The target is translation initiation factor 1A from Saccharolobus islandicus.

Target sequence: MPKKDRAQEAPSRDVPKPEEGQTICVVKKMLGGDHLVVLCMDGKERLARIPGKIRKKMWMREGDVVLVGIWDFQPNRCDILYKYGNDEIKRLVNENIISREVIDQLRG

Starting minibinder sequence: SERERRRRLRREYLFDRLDEPRGHVNVLAYLQGQYDEKARAGASQGTLDAVLAMMRQVTAEFLADIREIDALLREVSQ

Predicted complex (target, then binder):
């Protein structure tokens, strides 16, 4: 069977995409250790939390594109689920999950 | 010794945890600003109540972190 060809220079891997209750946001402000302000593709600003176990493994910067899980009964709060790298952002754009124009607008 | 190593690792974990309460204080300050801004803009009482509810929940998270830190301090001091 077809293995990935050598012409395929980086292995494709699943990029997490928003499921129900999730969305993509841009980091706007660092509030301290585990808390951030994010601006999401629905235009809403949310208070985001980095879950404690992954906080030490995830360095956040303003402008980072993140997947968040919105809290069930507090839609202005969310948890950071994943931080996208540049190649992953390109894939999200190519798959029409979020447009480059929207990302640029959220980054301001 | 092994006991000394375990105590050092617990102290390191404890000190990592001390950042959590500072984060919650910063969040409360941010939410106070949000409340003031929305009140000046004539936001509905429902909108203002939602901010207060969020502040209450962040406060509860702060207290839970303080309780965890207190428990860790007791363990480390043994």
């Amino acid at each position: 069977m077809p293995k990935k060809d050598r012409a395929q220079e980086a292995p494709s891997r699943d990029v997490p995409k928003p499921e129900e209750g999730q969305t993509i946001c841009v980091v706007k402000k660092m509030l301290g250790g585990d808390h951030l302000v994010v601006l999401c593709m629905d235009g809403k600003e949310r208070l985001a939390r980095i879950p404690g176990k992954i906080r030490k493994k995830m360095w956040m910067r303003e402008g980072d594109v993140v997947l968040v899980g919105i809290w069930d009964f507090q839609p202005n709060r969310c948890d950071i689920l994943y931080k996208y790298g540049n190649d992953e952002i390109k894939r999200l754009v190519n798959e029409n999950i979020i447009s480059r124009e929207v990302i640029d607008q959220l980054r301001g | 010794s092994e006991r000394e190593r375990r105590r050092r690792l617990r102290r390191e974990y404890l000190f990592d945890r001390l950042d959590e309460p500072r984060g919650h204080v910063n969040v409360l300050a941010y939410l106070q600003g949000q409340y003031d801004e929305k009140a000046r803009a004539g936001a509905s009482q429902g909108t203002l109540d939602a901010v207060l509810a969020m502040m209450r929940q962040v406060t509860a998270e702060f207290l839970a972190d303080i309780r965890e830190i207190d428990a860790l301090l007791r363990e480390v001091s043994q």

The structures and effects described here are computed predictions, plausible but not verified by measurement.

## Step 1: R17Q

R17Q removes a positive charge from helix 1 of the starting design, which has no reliable pose on the target and thus no assignable contacts. The substitution is predicted to leave binding essentially unchanged. The variant also lacks a clear pose and is not kept.

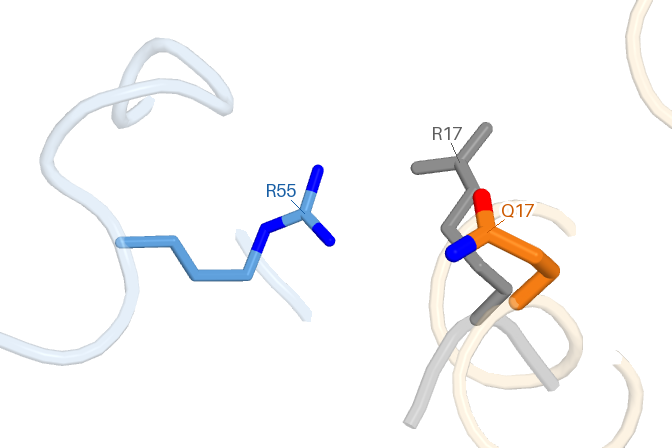
R17Q near target R55, with the old side chain in gray, the new one in orange and the target in blue. Here and below, any dashes link polar atoms that lie close in one sampled model; the text counts only contacts that most of the models share.

## Step 2: Q57M

Q57M replaces a polar helix 2 glutamine, whose partners are undefined, with hydrophobic methionine. Its effect on the target is a probable wash. No settled pose emerges, suggesting that this methionine alone cannot anchor the binder.

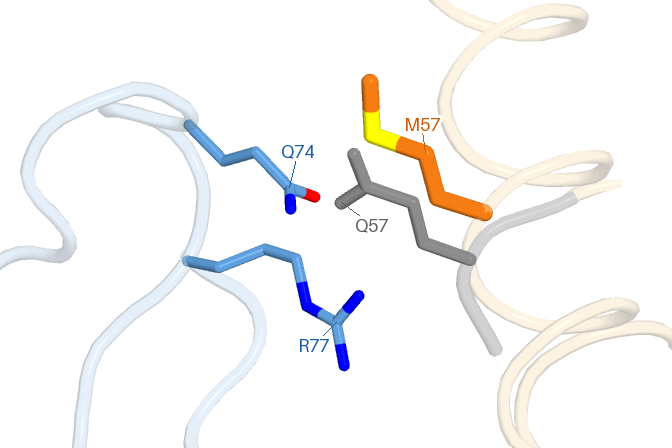
Q57M beside target Q74 and R77.

## Step 3: L18A/M54Q/V58L

L18A/M54Q/V58L trims a leucine in helix 1 and, in helix 2, makes position 54 polar and position 58 larger. None of the old residues has an established contact. Predicted binding stays put, and the binder's placement remains too uncertain to explain why.

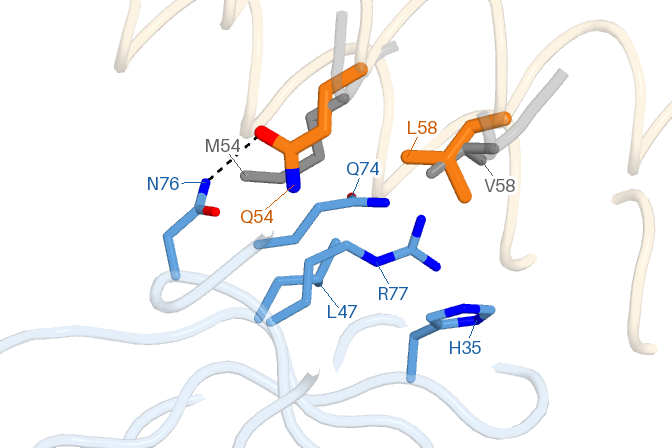
M54Q and V58L with target H35, L47, Q74, N76 and R77.

## Step 4: E20D

E20D shortens an acidic helix 1 side chain that has no identified partner. The substitution is predicted to weaken binding slightly. Neither design offers dependable contacts to account for this, and the starting design remains the running best.

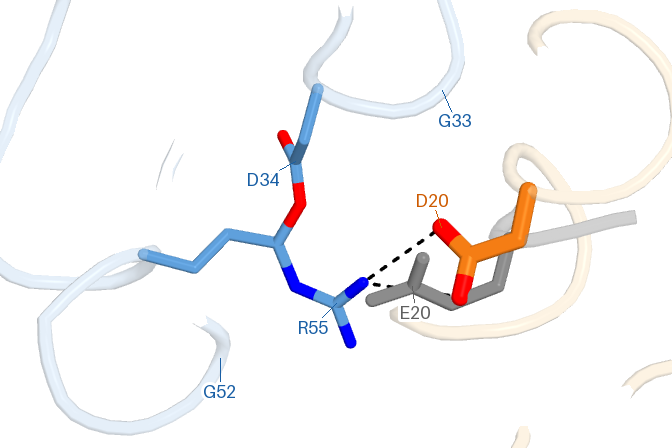
E20D near target G33, D34, G52 and R55.

## Step 5: L28M/Q57M/V58L

L28M/Q57M/V58L places a methionine in each helix and lengthens the hydrophobic side chain at 58, all at positions without defined contacts. The result is a probable improvement, and the variant becomes the running best.

The binder now adopts a definite pose. Its L58 rests against target H35, L47 and R77, and M57 lies against target Q74, while M28 has no lasting contact. Leucine plausibly reaches the nonpolar parts of this strand surface better than valine. However, Q57M and V58L have each appeared earlier without benefit, so the gain can be assigned only to the combination.

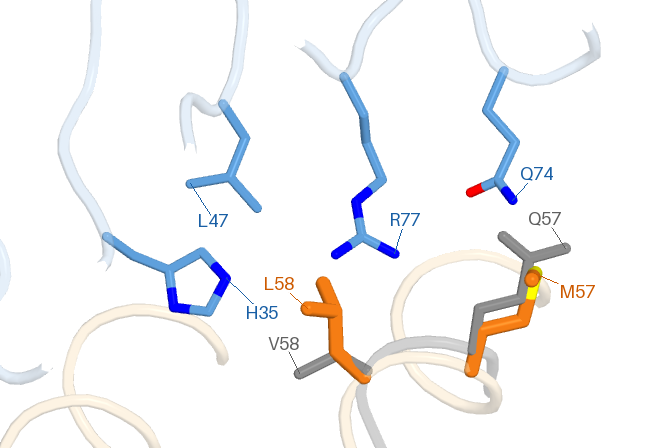
V58L and Q57M with target H35, L47, Q74 and R77.

## Step 6: L18A/E20A/M54Q

L18A/E20A/M54Q alters three different environments. Binder L18 has no consistent partner, E20 lies near the like charge of target D34, and M54 leans on target L47, N76 and R77. Modelled binding stays about level, and the substitutions are not kept.

Neither alanine engages the target, while Q54 hydrogen-bonds to target N76. Binder R17 gains a salt bridge to target D34 and Y30 meets target L31, but V27 leaves target L47 and Q34 loses its hydrogen bond to target E45. Better electrostatics may offset the lost packing.

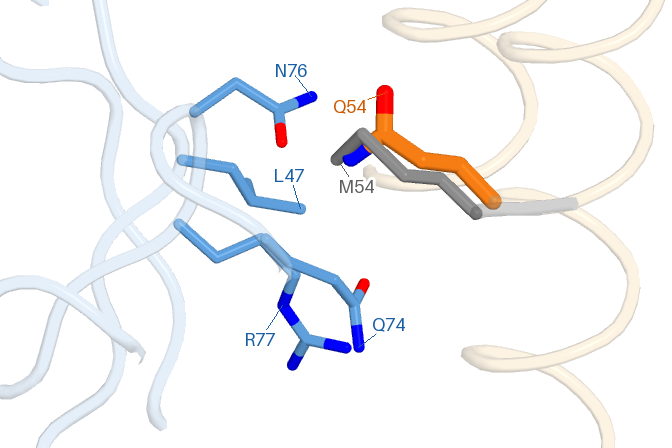
M54Q among target L47, Q74, N76 and R77.

## Step 7: D19L

D19L puts leucine in place of a helix 1 aspartate that hydrogen-bonds to the backbone of target G33. The substitution is expected to leave binding much as it is, and is not retained.

L19 finds no stable partner and V27 loses target L47. Meanwhile, binder D16 and E20 form salt bridges with target K56 and R55, respectively, and Y30 reaches target L31. The aspartate's hydrogen bond therefore appears replaceable.

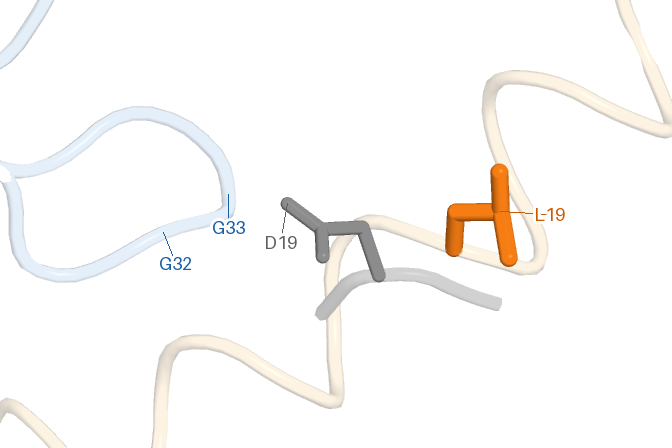
D19L beside target G32 and G33.

## Step 8: E20R/Y30W

E20R/Y30W reverses the charge near target D34 and enlarges an aromatic residue in helix 1. The old Y30 covers target V37, E45 and L47 and hydrogen-bonds to E45. The pair is a probable improvement in binding and is carried forward.

R20 only grazes target G33 and D34, while W30 lies over target V37 and L47 without the bond to E45. The broad indole may suit these aliphatic strand residues, and arginine presumably relieves repulsion, but the two contributions cannot be separated.

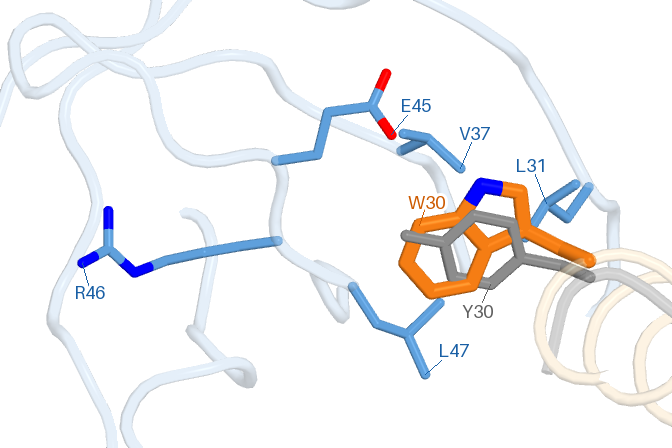
Y30W with target L31, V37, E45, R46 and L47.

## Step 9: N26R/Q34R

N26R/Q34R exchanges two helix 1 amides for arginines. Binder N26 sits against target L31 and hydrogen-bonds to its backbone, while Q34 hydrogen-bonds to target E45. Predicted binding goes down slightly, so the running best stands.

R26 still touches target L31 but loses the backbone bond, and R34 bonds to the backbone of target E45 without forming a salt bridge. Binder D19, R20 and W30 gain packing against target G32, G33 and E45, respectively. The shorter amides may simply fit their polar partners better.

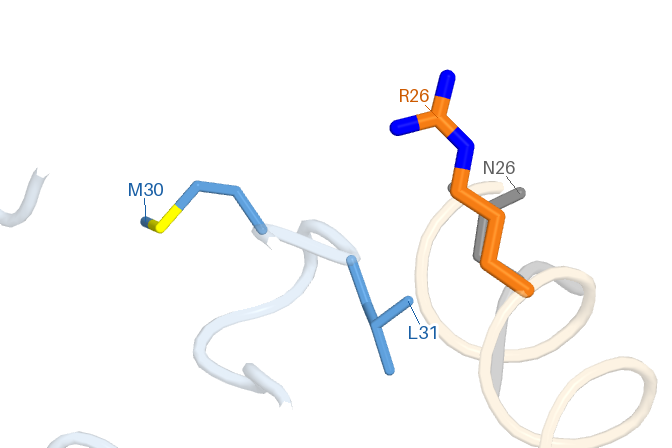
N26R beside target M30 and L31.

## Step 10: M57T

M57T introduces a small hydroxyl-bearing residue in helix 2, where methionine rests on Q74 in a target loop. The substitution is predicted to strengthen binding and joins the running best.

T57 preserves the packing and adds a hydrogen bond to Q74, which also bonds to the backbone of binder A53. A short polar side chain probably lets the target glutamine approach the helix while offering its amide a partner.

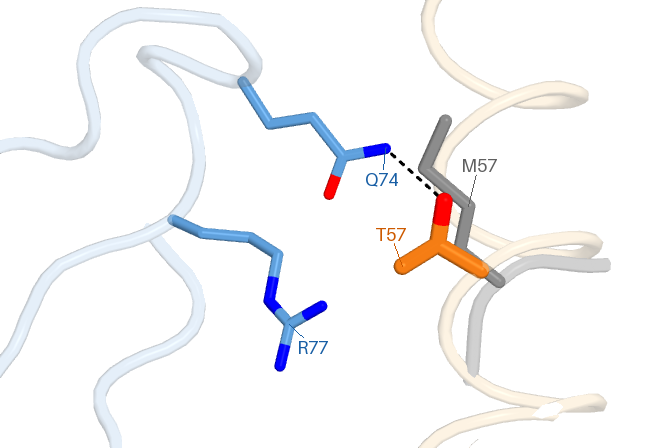
M57T with target Q74 and R77.

## Step 11: D19Y/R22V/T57W

D19Y/R22V/T57W adds two aromatic rings and a valine. Beforehand, binder D19 brushes target G33, D34 and R55, R22 has no regular partner, and T57 both touches and hydrogen-bonds to target Q74. The set is a probable impairment and is discarded.

Y19 settles against target G33 and R55, and V22 also meets G33. W57 keeps contact with target Q74, but the hydrogen bonds from positions 53 and 57 disappear, and W30 leaves target L47. The added loop contacts apparently fail to compensate.

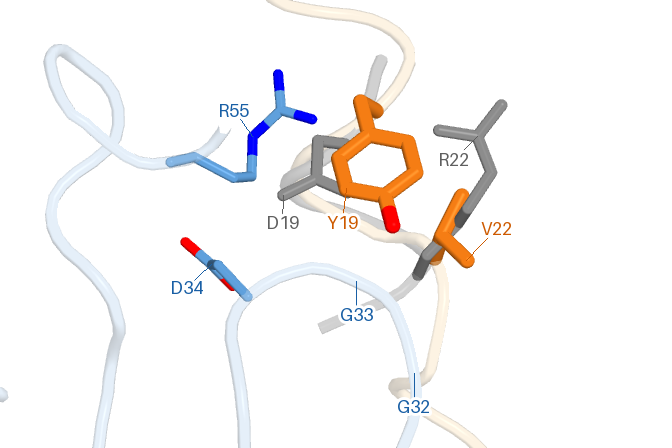
D19Y and R22V near target G32, G33, D34 and R55, with the old binder superimposed on the new pose.

## Step 12: W30Y/L58T

W30Y/L58T restores tyrosine where W30 covers target V37 and L47, and puts a small polar residue where L58 meets target L47 and R77. Computed binding goes down sharply, and the running best is unchanged.

Y30 contacts target L31, V37 and L47 and hydrogen-bonds to E45, while T58 hydrogen-bonds to target R77. Binder D16 pairs with target K56, T57 shifts its packing from target Q74 to W71, and Q34 loses its bond to E45. Neither position 54 nor 58 now covers target L47, which suggests that new polar contacts cannot replace this hydrophobic packing, although neither substitution is isolated.

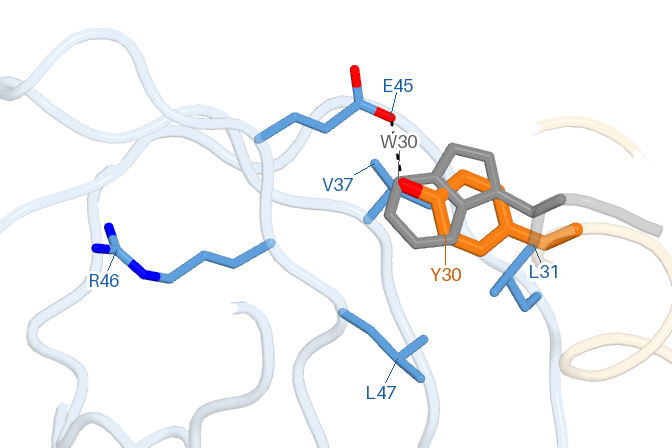
W30Y with target L31, V37, E45, R46 and L47.

## Step 13: V27H/M54Q

V27H/M54Q makes a hydrophobic residue in each helix polar. Binder V27 nestles among target L31, H35 and L47, and M54 contacts target L47, N76 and R77. The pair is predicted to weaken binding greatly and is dropped.

No reliable pose survives. Because M54Q is tolerated in step 6, the larger, polar H27 is the likelier cause, perhaps crowding a site that suits valine. The backgrounds differ, however, and a joint effect remains possible.

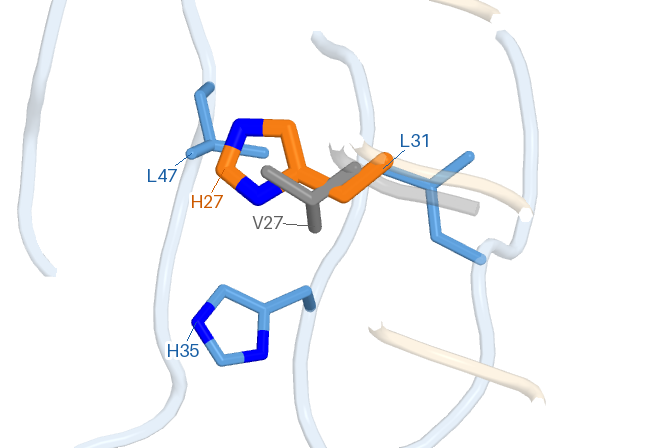
V27H among target L31, H35 and L47.

## Step 14: R20A/T57E

R20A/T57E removes an arginine that skims target G33 and puts an acid in place of the threonine that packs and bonds with target Q74. The outcome is a probable impairment of binding, and neither substitution is kept.

A20 remains marginal. E57 hydrogen-bonds to target Q74, but its packing and the backbone bond from binder A53 are lost. A salt bridge from R17 to target D34 and contact between W30 and target R46 appear elsewhere. The longer, charged glutamate may fit Q74 less closely, though removing R20 could also matter.

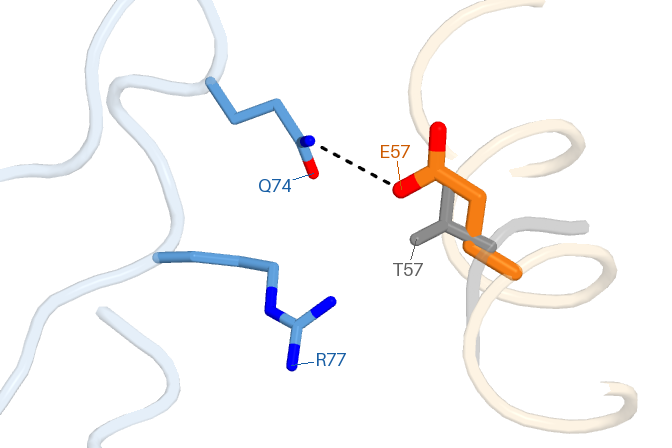
T57E beside target Q74 and R77.

## Step 15: D19S/G23S

D19S/G23S places two serines in helix 1. Binder D19 only lightly contacts target G33, D34 and R55, and G23 just reaches target L31, G32 and G33. Predicted binding stays put, as does the running best.

S19 hydrogen-bonds to target R55, S23 fits against target G32 and H35 and bonds to the latter, and binder F62 also meets H35. At target Q74, however, the A53 bond and T57 packing vanish. Gains in one region seem to cancel losses in another.

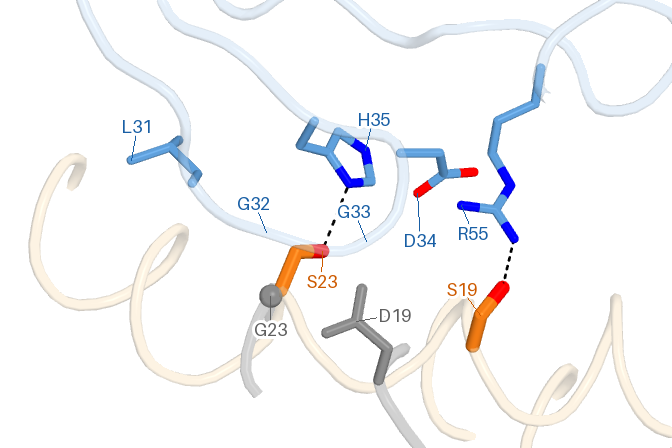
G23S and D19S with target L31, G32, G33, D34, H35 and R55.

## Step 16: M54E/T57Y/L58K

M54E/T57Y/L58K brings two charges and an aromatic ring to helix 2. The old M54 and L58 share target L47 and R77, M54 also touches N76, and T57 engages target Q74. The set is expected to weaken binding severely and is rejected.

The binder no longer has a definite placement. Plausibly, charges are costly to bury against target L47, lysine repels target R77 and tyrosine crowds Q74, but their individual effects are unresolved.

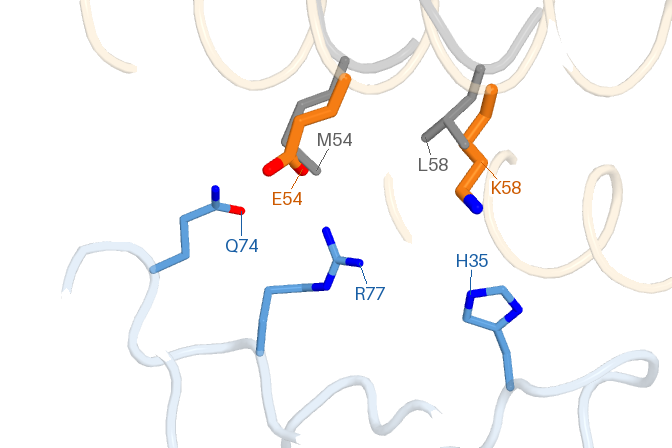
M54E and L58K near target H35, Q74 and R77, with the old binder superimposed on the new pose.

## Step 17: W30Y/T57Q/L58V

W30Y/T57Q/L58V returns three positions to their starting residues. In the running best, W30 covers target V37 and L47, T57 engages target Q74, and L58 meets target L47 and R77. The reversion is a probable impairment, and a large one, so it is not adopted.

Y30 contacts target L31 and V37 and bonds to E45, but leaves L47, while V58 scarcely reaches target L47 and R77. Binder Q57 touches target Q74 without bonding, and Q34 and A53 lose their hydrogen bonds. A new salt bridge from binder D19 to target K57 seems insufficient to offset the looser fit around L47 and Q74.

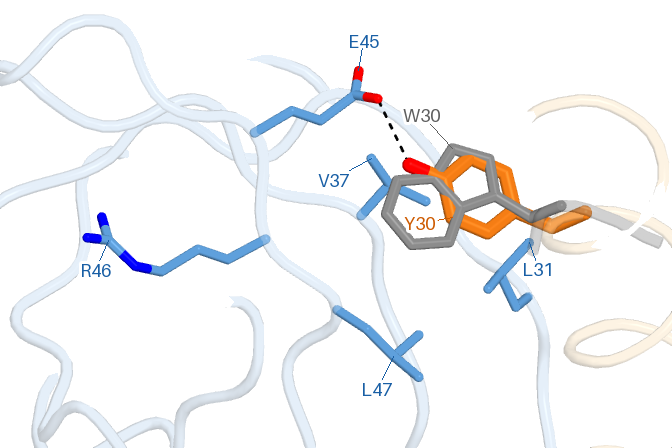
W30Y near target L31, V37, E45, R46 and L47.

## The resulting design and the target's preferences

The overall best is the design from step 10, which carries E20R/L28M/Y30W/Q57T/V58L relative to the start. It is predicted to bind far better than the starting design, with moderate confidence in the modelled interface.

Final sequence: SERERRRRLRREYLFDRLDRPRGHVNVMAWLQGQYDEKARAGASQGTLDAVLAMMRTLTAEFLADIREIDALLREVSQ

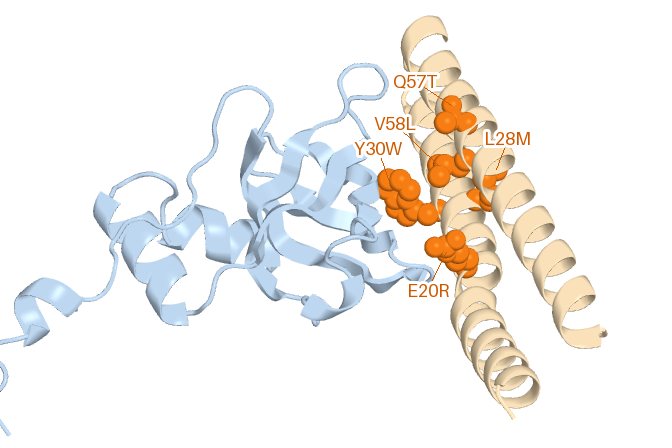
The final complex, with the target in pale blue, the binder in pale orange and side chains that differ from the start as orange spheres.

The predictions favor a hydrophobic face in which both helices converge on target L47. Binder V27 supplies a compact side chain beside target L31 and H35, W30 a broad ring over target V37, and M54 and L58 nonpolar chains long enough to reach both L47 and R77. Around this center, they favor closely fitting polar groups: amides at binder 26 and 34 for the target's L31 backbone and E45, and an acid, the unvaried E61, for a salt bridge with target R77. Threonine at 57, the only substitution with an isolated benefit, engages target Q74 together with the binder's A53 backbone.

The predictions disfavor combinations that shorten L58, put charges at 54 and 58, bring a larger polar residue to 27, or replace T57 with something bulky or charged. Arginines at 26 and 34 together carry a slight modelled cost. Extra contacts from binder positions 16 to 23 bring no predicted gain when contacts with target L47 or Q74 are given up in exchange.